# Nanobody design review: a BrnT family toxin from Actinomycetes

Target toxin: MYYDEGVGYRPIQWTERSEEHIARHGVTPEEVEEVVFSRPQWEALGRDDSTLVYGTTDAGRYLLVVLADSVAESEAWYVATARDMTQRERKLFVQKAR

Starting nanobody, numbered sequentially along the chain: QVQLVESGGGSVQAGGSLRLSCAASGNTDSIYAMGWFRQAPGKEREGVAALRVRYGSTYYADSVKGRFTVSLDNAKNTVYLQMNSLKPEDTALYYCAASVEKISGSLLRPEDYQYWGQGTQVTVSA

Predicted complex (target, then binder):
Amino acid sequence: MYYDEGVGYRPIQWTERSEEHIARHGVTPEEVEEVVFSRPQWEALGRDDSTLVYGTTDAGRYLLVVLADSVAESEAWYVATARDMTQRERKLFVQKAR
Amino acid sequence: QVQLVESGGGSVQAGGSLRLSCAASGNTDSIYAMGWFRQAPGKEREGVAALRVRYGSTYYADSVKGRFTVSLDNAKNTVYLQMNSLKPEDTALYYCAASVEKISGSLLRPEDYQYWGQGTQVTVSA
């Protein structure tokens, strides 16, 4: 097995609701995980203390993932939504991503 | 090609805690996901908690959410299930399972897993 992360790592905790929500945008849990846990990405602060993560999937799809703290599990992310980037967001992503 | 050995089962009073361990051996680099399943007498086997090994994302059955935690120690090729606030309804034979194939969606479906341990009994007394 090859997953190993240092101190402070926050995995995603999936629920039936969060999976169903992102499916409305044609996004799978694996695509979200690829964006959140791979580089390059651009992270920004969102509304209500949410975290915005812009990145690309392994297949090259440009996504925005919106994360919140999981209410059920401390030290975990809850995925509030995920969708394709707008054209403007893609331009900013190219400039800012690391 | 993957072997799984569970341990840590036993008897405990309601409200107690147990930690189950599942040591994987063999071709462990091929493992895509690992999960814990349980079966009470007269019931179908059900998913309890699982993780996708690439990034450690987790899935929990609603009945155990907030009480159970699945985790991976990659150095030991071992998955744990920490069970807190145990209830008599948690009494079951607990199985560790591994998938070497990609799973789309929930990781809590037994039919998606190819390798199984022999099971460890958990008994929770009122």
């Amino acid at each position: 097995m090859y997953y190993d992360e240092g101190v402070g790592y926050r995995p995603i905790q999936w629920t039936e609701r969060s999976e169903e929500h992102i499916a409305r945008h044609g996004v799978t849990p694996e695509e979200v995980e690829e964006v959140v846990f791979s580089r390059p990405q651009w992270e920004a602060l969102g509304r209500d203390d949410s975290t915005l993560v812009y990145g690309t999937t392994d297949a090259g799809r440009y996504l925005l993932v919106v994360l919140a703290d999981s209410v059920a599990e401390s030290e975990a992310w809850y995925v509030a939504t995920a969708r394709d980037m707008t054209q403007r967001e893609r331009k900013l992503f190219v400039q800012k991503a690391r | 090609q993957v072997q799984l050995v569970e341990s840590g089962g036993g008897s405990v009073q309601a409200g107690g805690s147990l930690r189950l361990s599942c040591a994987a051996s063999g071709n462990t680099d091929s493992i895509y996901a690992m999960g814990w399943f349980r079966q009470a007498p007269g019931k179908e086997r059900e998913g309890v908690a699982a993780l996708r090994v690439r990034y450690g994302s987790t899935y929990y059955a609603d009945s155990v959410k907030g009480r159970f935690t699945v985790s991976l120690d990659n150095a030991k090729n071992t998955v744990y299930l920490q069970m807190n606030s145990l209830k008599p309804e948690d009494t079951a034979l607990y199985y560790c399972a591994a998938s070497v194939e990609k799973i789309s969606g929930s990781l809590l479906r037994p039919e998606d897993y190819q390798y199984w341990g022999q099971g460890t009994q958990v008994t929770v007394s009122a």

All structures and binding outcomes here were computed with a model, not measured.

## 1. Tyr55 to Gly, Thr58 to Phe, Ile103 to Asn

In the nanobody's CDR2, Tyr55 lay against target Glu33 and Phe37 and hydrogen-bonded to Tyr9 and Ser38, while Thr58 paired its backbone with target Ile12 and Trp14. Ile103, in CDR3, grazed target Glu30. Relative to the starting design, predicted affinity was sharply lowered, and no reliable binding mode emerged. Losing the tyrosine ring or crowding the paired strands could explain this. The starting design remained the current lead.

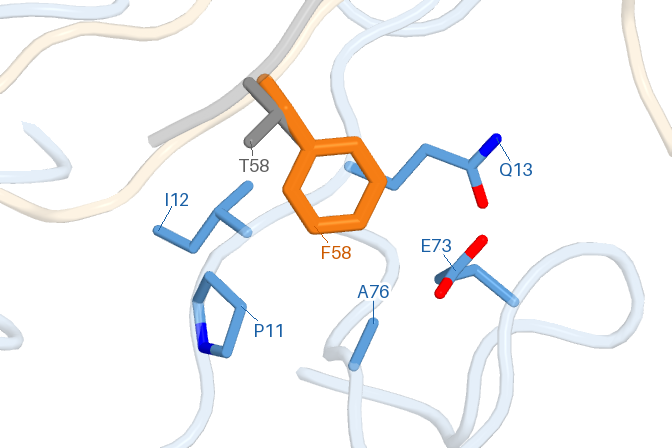
Thr58 to Phe near target Ile12 and Gln13, with the old side chain gray, the new one orange and target residues blue. Each close-up shows one of several predicted models, with close polar atoms joined by dashes; the discussion ignores those that don't recur across predictions.

## 2. Tyr32 to His

Tyr32, in CDR1, formed a hydrogen bond with target Glu30. Predicted binding went down, and the variant was dropped. The model could not place it with confidence, perhaps because the shorter histidine missed a bond that this design still relied on.

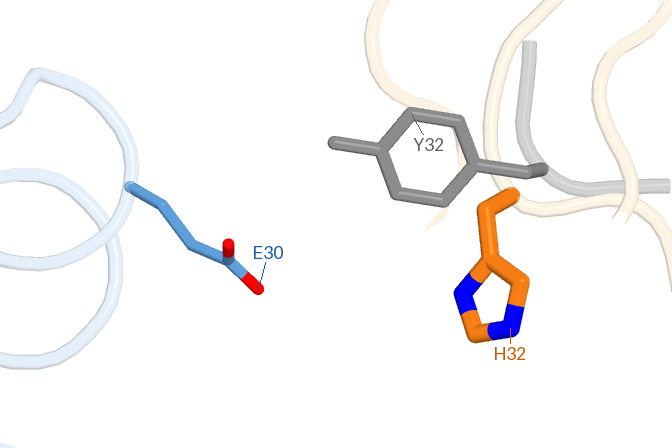
Tyr32 to His beside target Glu30.

## 3. Asp29 to Phe, Tyr59 to Phe, Lys102 to Asn

Asp29 (CDR1) brushed target Met1, Tyr59 (CDR2) rested on target Trp14 and Glu19, and Lys102 (CDR3) formed a salt bridge with target Glu30. The variant was a tighter predicted binder and became the current lead.

Phe29 made no lasting contact, Phe59 additionally reached target Pro29, and Asn102 hydrogen-bonded to Glu30. Elsewhere, nanobody Ser104 gained a backbone bond to target Glu30, Asp62 met target Glu16 and Tyr55 met target Glu34, while the hydrogen bonds from Tyr32 to Glu30 and Tyr55 to Ser38 disappeared. A ring without a hydroxyl may sit better between tryptophan and proline, though no single mutation could be credited.

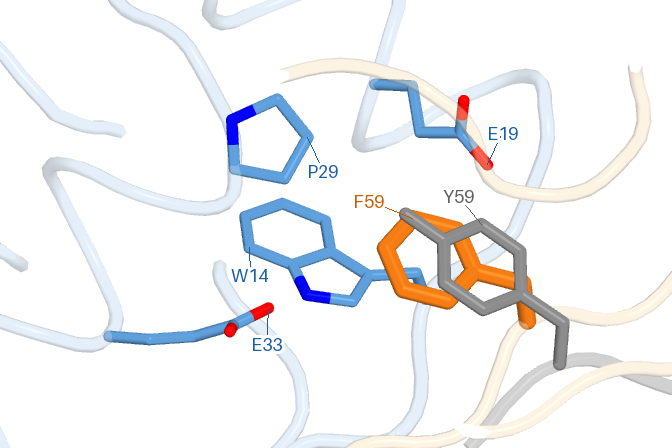
Tyr59 to Phe among target Trp14, Glu19 and Pro29.

## 4. Arg52 to His, Gly105 to Trp

Arg52 (CDR2) lay across target Glu30 and Glu33, forming a salt bridge with the latter, and Gly105 (CDR3) just reached target Pro29. Predicted affinity fell far below that of the current lead, and neither mutation was kept. No dependable complex was found. Histidine lacks arginine's reach and steady positive charge, and tryptophan may not fit where glycine did.

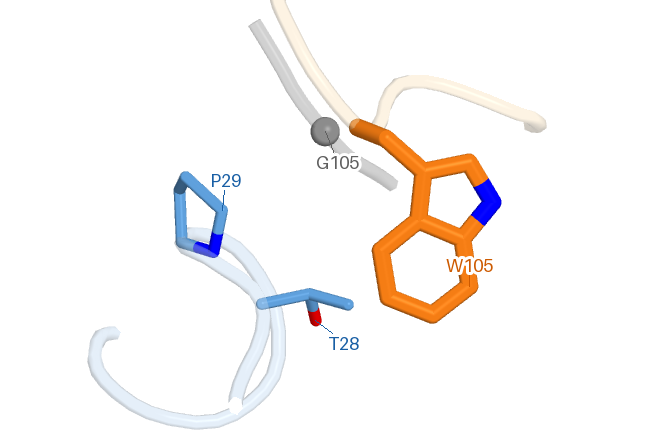
Gly105 to Trp near target Thr28 and Pro29, overlaid on the current lead's pose.

## 5. Phe59 to Tyr, Ile103 to Leu

Phe59 sat against target Trp14, Glu19 and Pro29, whereas Ile103 only skimmed target Glu30. Predicted binding dropped steeply, so the current lead stood. The variant's position on the target was uncertain. The restored hydroxyl may have been unwelcome, but the starting design had docked with Tyr59, so a change in CDR3 shape from leucine was also plausible.

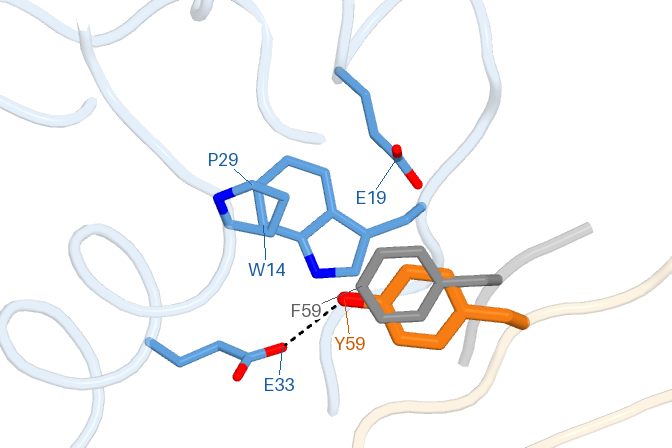
Phe59 to Tyr beside target Trp14, Glu19 and Pro29.

## 6. Ser104 to Ile

Ser104, in CDR3, nestled against target Glu30, with a hydrogen bond between their backbones. The variant was a looser predicted binder than the current lead and was set aside. Ile104 touched target Thr28 and lost both interactions with Glu30. Its branched bulk probably held the loop too far out for the backbones to meet.

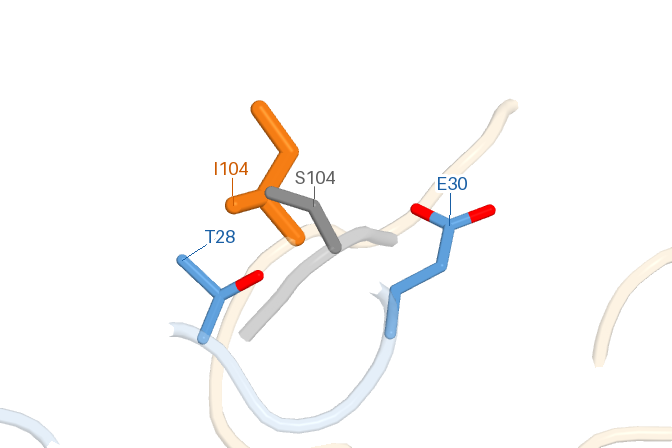
Ser104 to Ile near target Thr28 and Glu30.

## 7. Arg52 to His, Arg54 to Asn, Ser104 to Arg

In CDR2, Arg52 and Arg54 formed salt bridges with target Glu33 and Asp58, respectively, while Ser104 held the backbone of target Glu30. Predicted affinity was greatly reduced, leaving the current lead in place. The model settled on no convincing arrangement. A new arginine at the seemingly cramped position 104 was unlikely to replace charges that already had acidic partners.

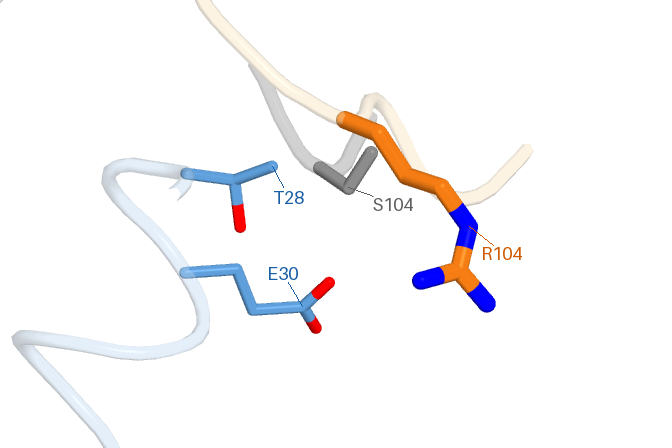
Ser104 to Arg near target Thr28 and Glu30, overlaid on the current lead's pose.

## 8. Phe59 to Tyr, Asn102 to Lys

These mutations restored starting residues while retaining Phe29. Phe59 had contacted target Trp14, Glu19 and Pro29, and Asn102 had hydrogen-bonded to target Glu30. Predicted binding declined, and the reversions were discarded.

Lys102 regained its salt bridge and Tyr55 its bond to target Ser38, but Tyr59 touched only Trp14. Framework residues Asp62, Lys65 and Leu72 lost contact with target Glu16, Thr15 and Met1, respectively. Phe59, Asn102 or both therefore appeared to matter, and the salt bridge did not make up for the poorer fit.

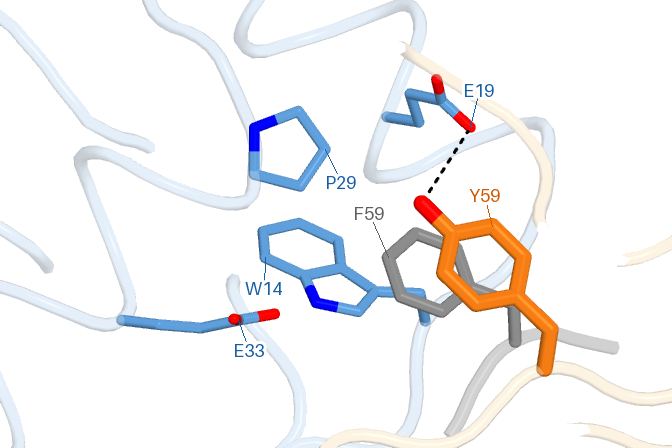
Phe59 to Tyr with target Trp14, Glu19, Pro29 and Glu33.

## 9. Ser57 to Thr, Thr58 to Lys

Ser57, in CDR2, fitted against target Ile12 and Glu33 and hydrogen-bonded to the glutamate. Thr58 paired with the backbone of target Ile12 and Trp14. The variant was a much looser predicted binder, and the current lead was retained. No trustworthy pose resulted. An extra methyl at 57 could crowd the target, while lysine at 58 gives up threonine's strong preference for a strand conformation.

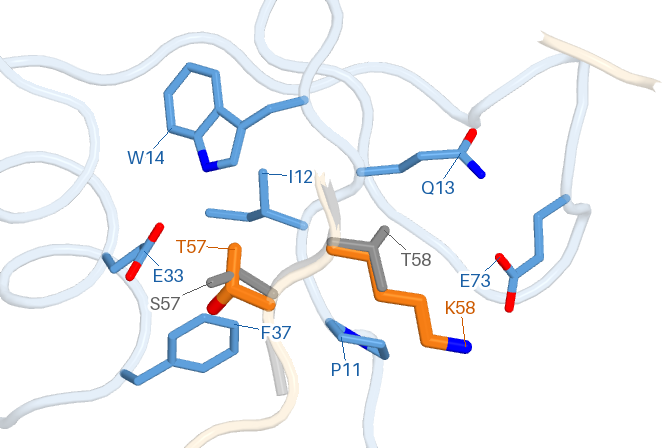
Ser57 to Thr and Thr58 to Lys near target Ile12, Trp14 and Glu33, overlaid on the current lead's pose.

## 10. Arg52 to Ser

Arg52 spanned target Glu30 and Glu33, pairing its charge with Glu33. Predicted affinity was lowered, so arginine stayed. Ser52 merely grazed target Tyr3. Nanobody Tyr55 also lost contact with target Glu34, and Ser57 no longer fitted closely against target Ile12 and Glu33. This single mutation suggested that arginine both offsets the acidic helix and seats the neighboring CDR2 residues.

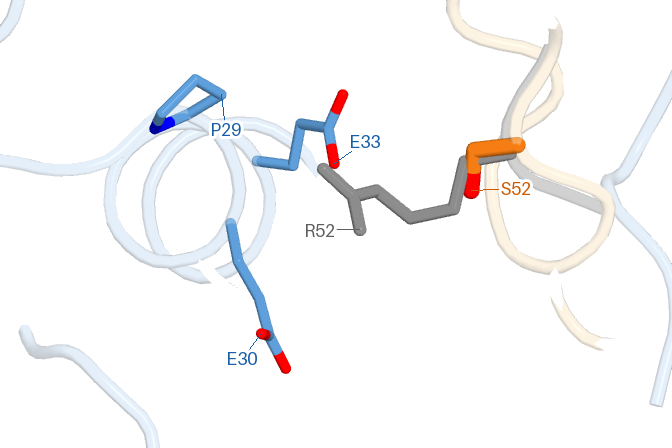
Arg52 to Ser facing target Pro29, Glu30 and Glu33.

## 11. Gly56 to Thr, Thr58 to Ser

Gly56, in CDR2, lightly touched target Tyr9 and Pro11, and Thr58 made the backbone pairing with target Ile12 and Trp14. Predicted binding fell heavily, and both mutations were dropped. The model gave no firm placement. Threonine, branched close to the backbone, may have strained the loop at 56, or serine may have supported the strand less well at 58.

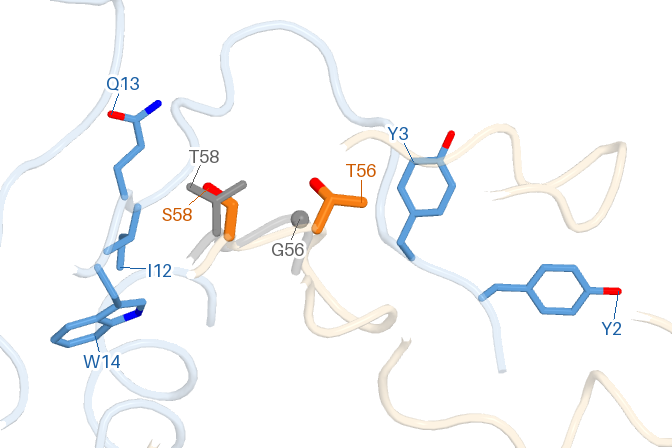
Gly56 to Thr and Thr58 to Ser near target Tyr2, Tyr3, Ile12 and Trp14.

## 12. Arg54 to Lys, Phe59 to Tyr, Ile103 to Pro

Arg54 formed a salt bridge with target Asp58, Phe59 covered target Trp14, Glu19 and Pro29, and Ile103 brushed target Glu30. The variant was a far weaker predicted binder and did not replace the current lead. Its binding mode was unresolved. Lysine preserved the charge and Tyr59 had docked before, so proline distorting CDR3 beside Ser104 was a reasonable but unproven suspect.

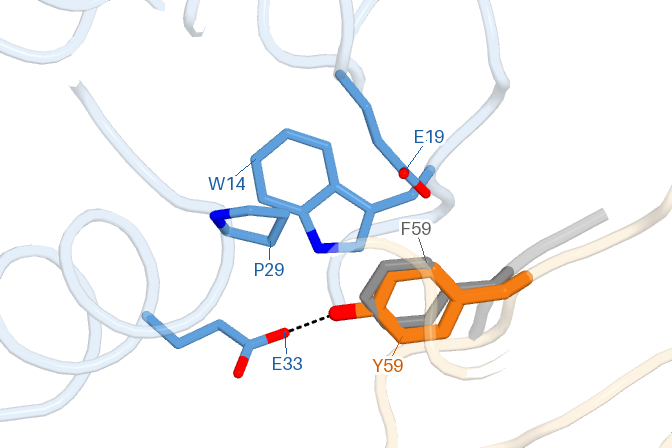
Phe59 to Tyr next to target Trp14, Glu19 and Pro29.

## 13. Tyr55 to His, Phe59 to Asn

Tyr55 lay on target Glu33, Glu34 and Phe37, with a backbone hydrogen bond involving target Tyr9. Phe59 rested on target Trp14, Glu19 and Pro29. Predicted affinity was strongly lowered, and the current lead was unchanged. No credible complex emerged. Both replacements were smaller and more polar, and probably covered these surfaces poorly.

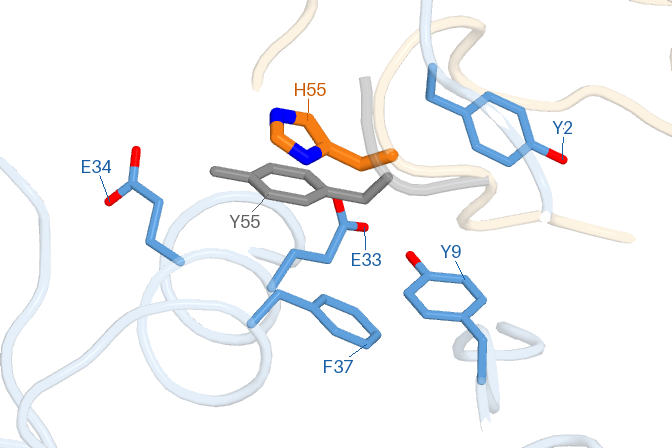
Tyr55 to His near target Tyr9, Glu33, Glu34 and Phe37, overlaid on the current lead's pose.

## 14. Tyr32 to Asp

Tyr32 had made no persistent target contact since variant 3. Predicted binding went up, and this variant became the current lead. Asp32 made no lasting contact either, and the salt bridge between nanobody Arg54 and target Asp58 disappeared, so the contacts did not explain the gain. Unlike histidine in variant 2, aspartate replaced a tyrosine that had already released target Glu30, which may have freed the position to change.

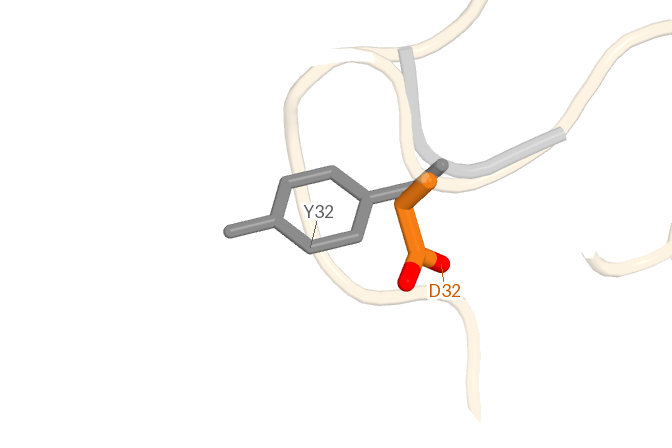
Tyr32 to Asp, with no target residue close enough to be drawn.

## 15. Val53 to Ile, Gly56 to Leu

In CDR2, Val53 barely reached target Met1 and Gly56 skimmed target Pro11. The variant was a tighter predicted binder and took over as the current lead. Ile53 now rested against target Tyr2, and Leu56 against target Tyr3. The larger aliphatic side chains probably buried more of these aromatic rings, though their separate contributions were unknown. Position 56 evidently did not require glycine.

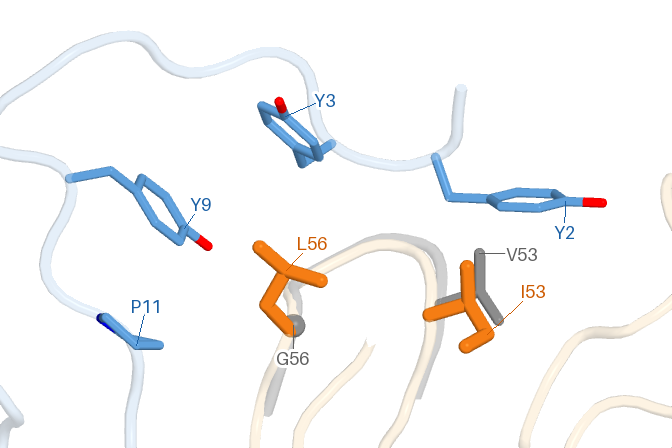
Val53 to Ile and Gly56 to Leu near target Tyr2, Tyr3, Tyr9 and Pro11.

## 16. Thr28 to Ser

Nanobody Thr28, in CDR1, had originally bonded to the backbone of target Met1 but had no stable contact in the current lead. Predicted affinity was essentially unchanged, and threonine was kept. Ser28 also stayed clear of the target, consistent with a conservative change outside the interface.

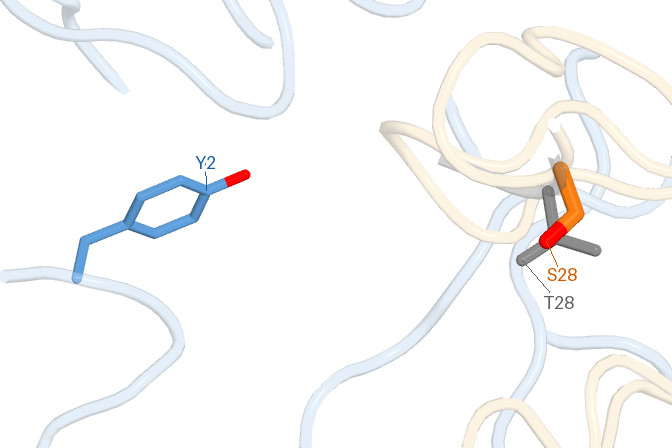
Thr28 to Ser near target Tyr2.

## 17. Ser30 to Thr, Ser57 to Thr, Gly105 to Ile

Ser30 (CDR1) had no regular target contact, Ser57 sat against and hydrogen-bonded to target Glu33, and Gly105 grazed target Pro29. Predicted binding dropped sharply, and the mutations were not adopted. The variant could not be placed reliably. As in variants 4 and 9, added bulk at 105 or 57 was a plausible cause, but neither position was tested alone.

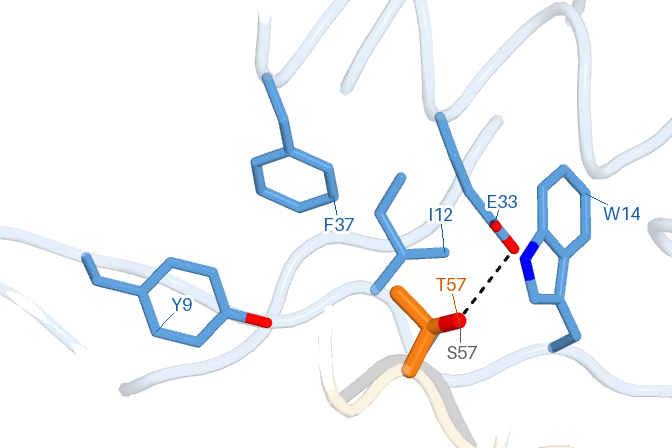
Ser57 to Thr among target Ile12, Trp14, Glu33 and Phe37.

## The best design

Variant 15 was the best overall, with a confidently modelled interface and far stronger predicted binding than the starting design. It carried Phe29, Asp32, Ile53, Leu56, Phe59 and Asn102.

Final nanobody: QVQLVESGGGSVQAGGSLRLSCAASGNTFSIDAMGWFRQAPGKEREGVAALRIRYLSTFYADSVKGRFTVSLDNAKNTVYLQMNSLKPEDTALYYCAASVENISGSLLRPEDYQYWGQGTQVTVSA

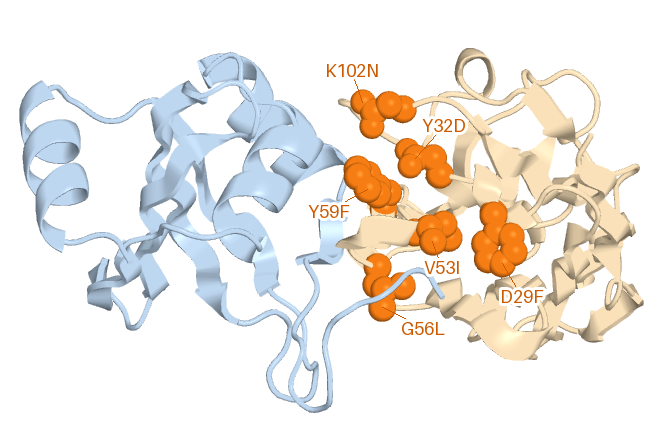
The final complex, with the target pale blue, the nanobody pale orange and side chains that differ from the start as orange spheres.

## What the predictions favor against this target

CDR2 carried much of the interface. The predictions favored a long, positive Arg52 at target Glu30 and Glu33, a small hydrogen-bonding Ser57 at Glu33, and strand-forming Thr58 along the backbone of target Ile12 and Trp14. Nonpolar surface came from Tyr55 on target Phe37, Phe59 on target Trp14 and Pro29, and aliphatic Ile53 and Leu56 on target Tyr2 and Tyr3. Framework residues Tyr60, Asp62 and Lys65 extended the contact along target Gln13 to Glu16.

In CDR3, the predictions favored compact polar residues: Asn102 and Ser104 at target Glu30, and Ser106 at target Glu19. CDR1 ended without steady contacts, although Asp32 improved predicted binding. More salt bridges were not always better, since those from Lys102 and Arg54 were lost in improved variants.

The clearest changes to avoid were shortening Arg52 and enlarging Ser104, each unfavorable in a single mutation. Shrinking the rings at 55 and 59, replacing Thr58 or Ile103, and adding bulk at 57 or 105 also accompanied much weaker predicted binding, but only in combinations, so those cautions are less certain.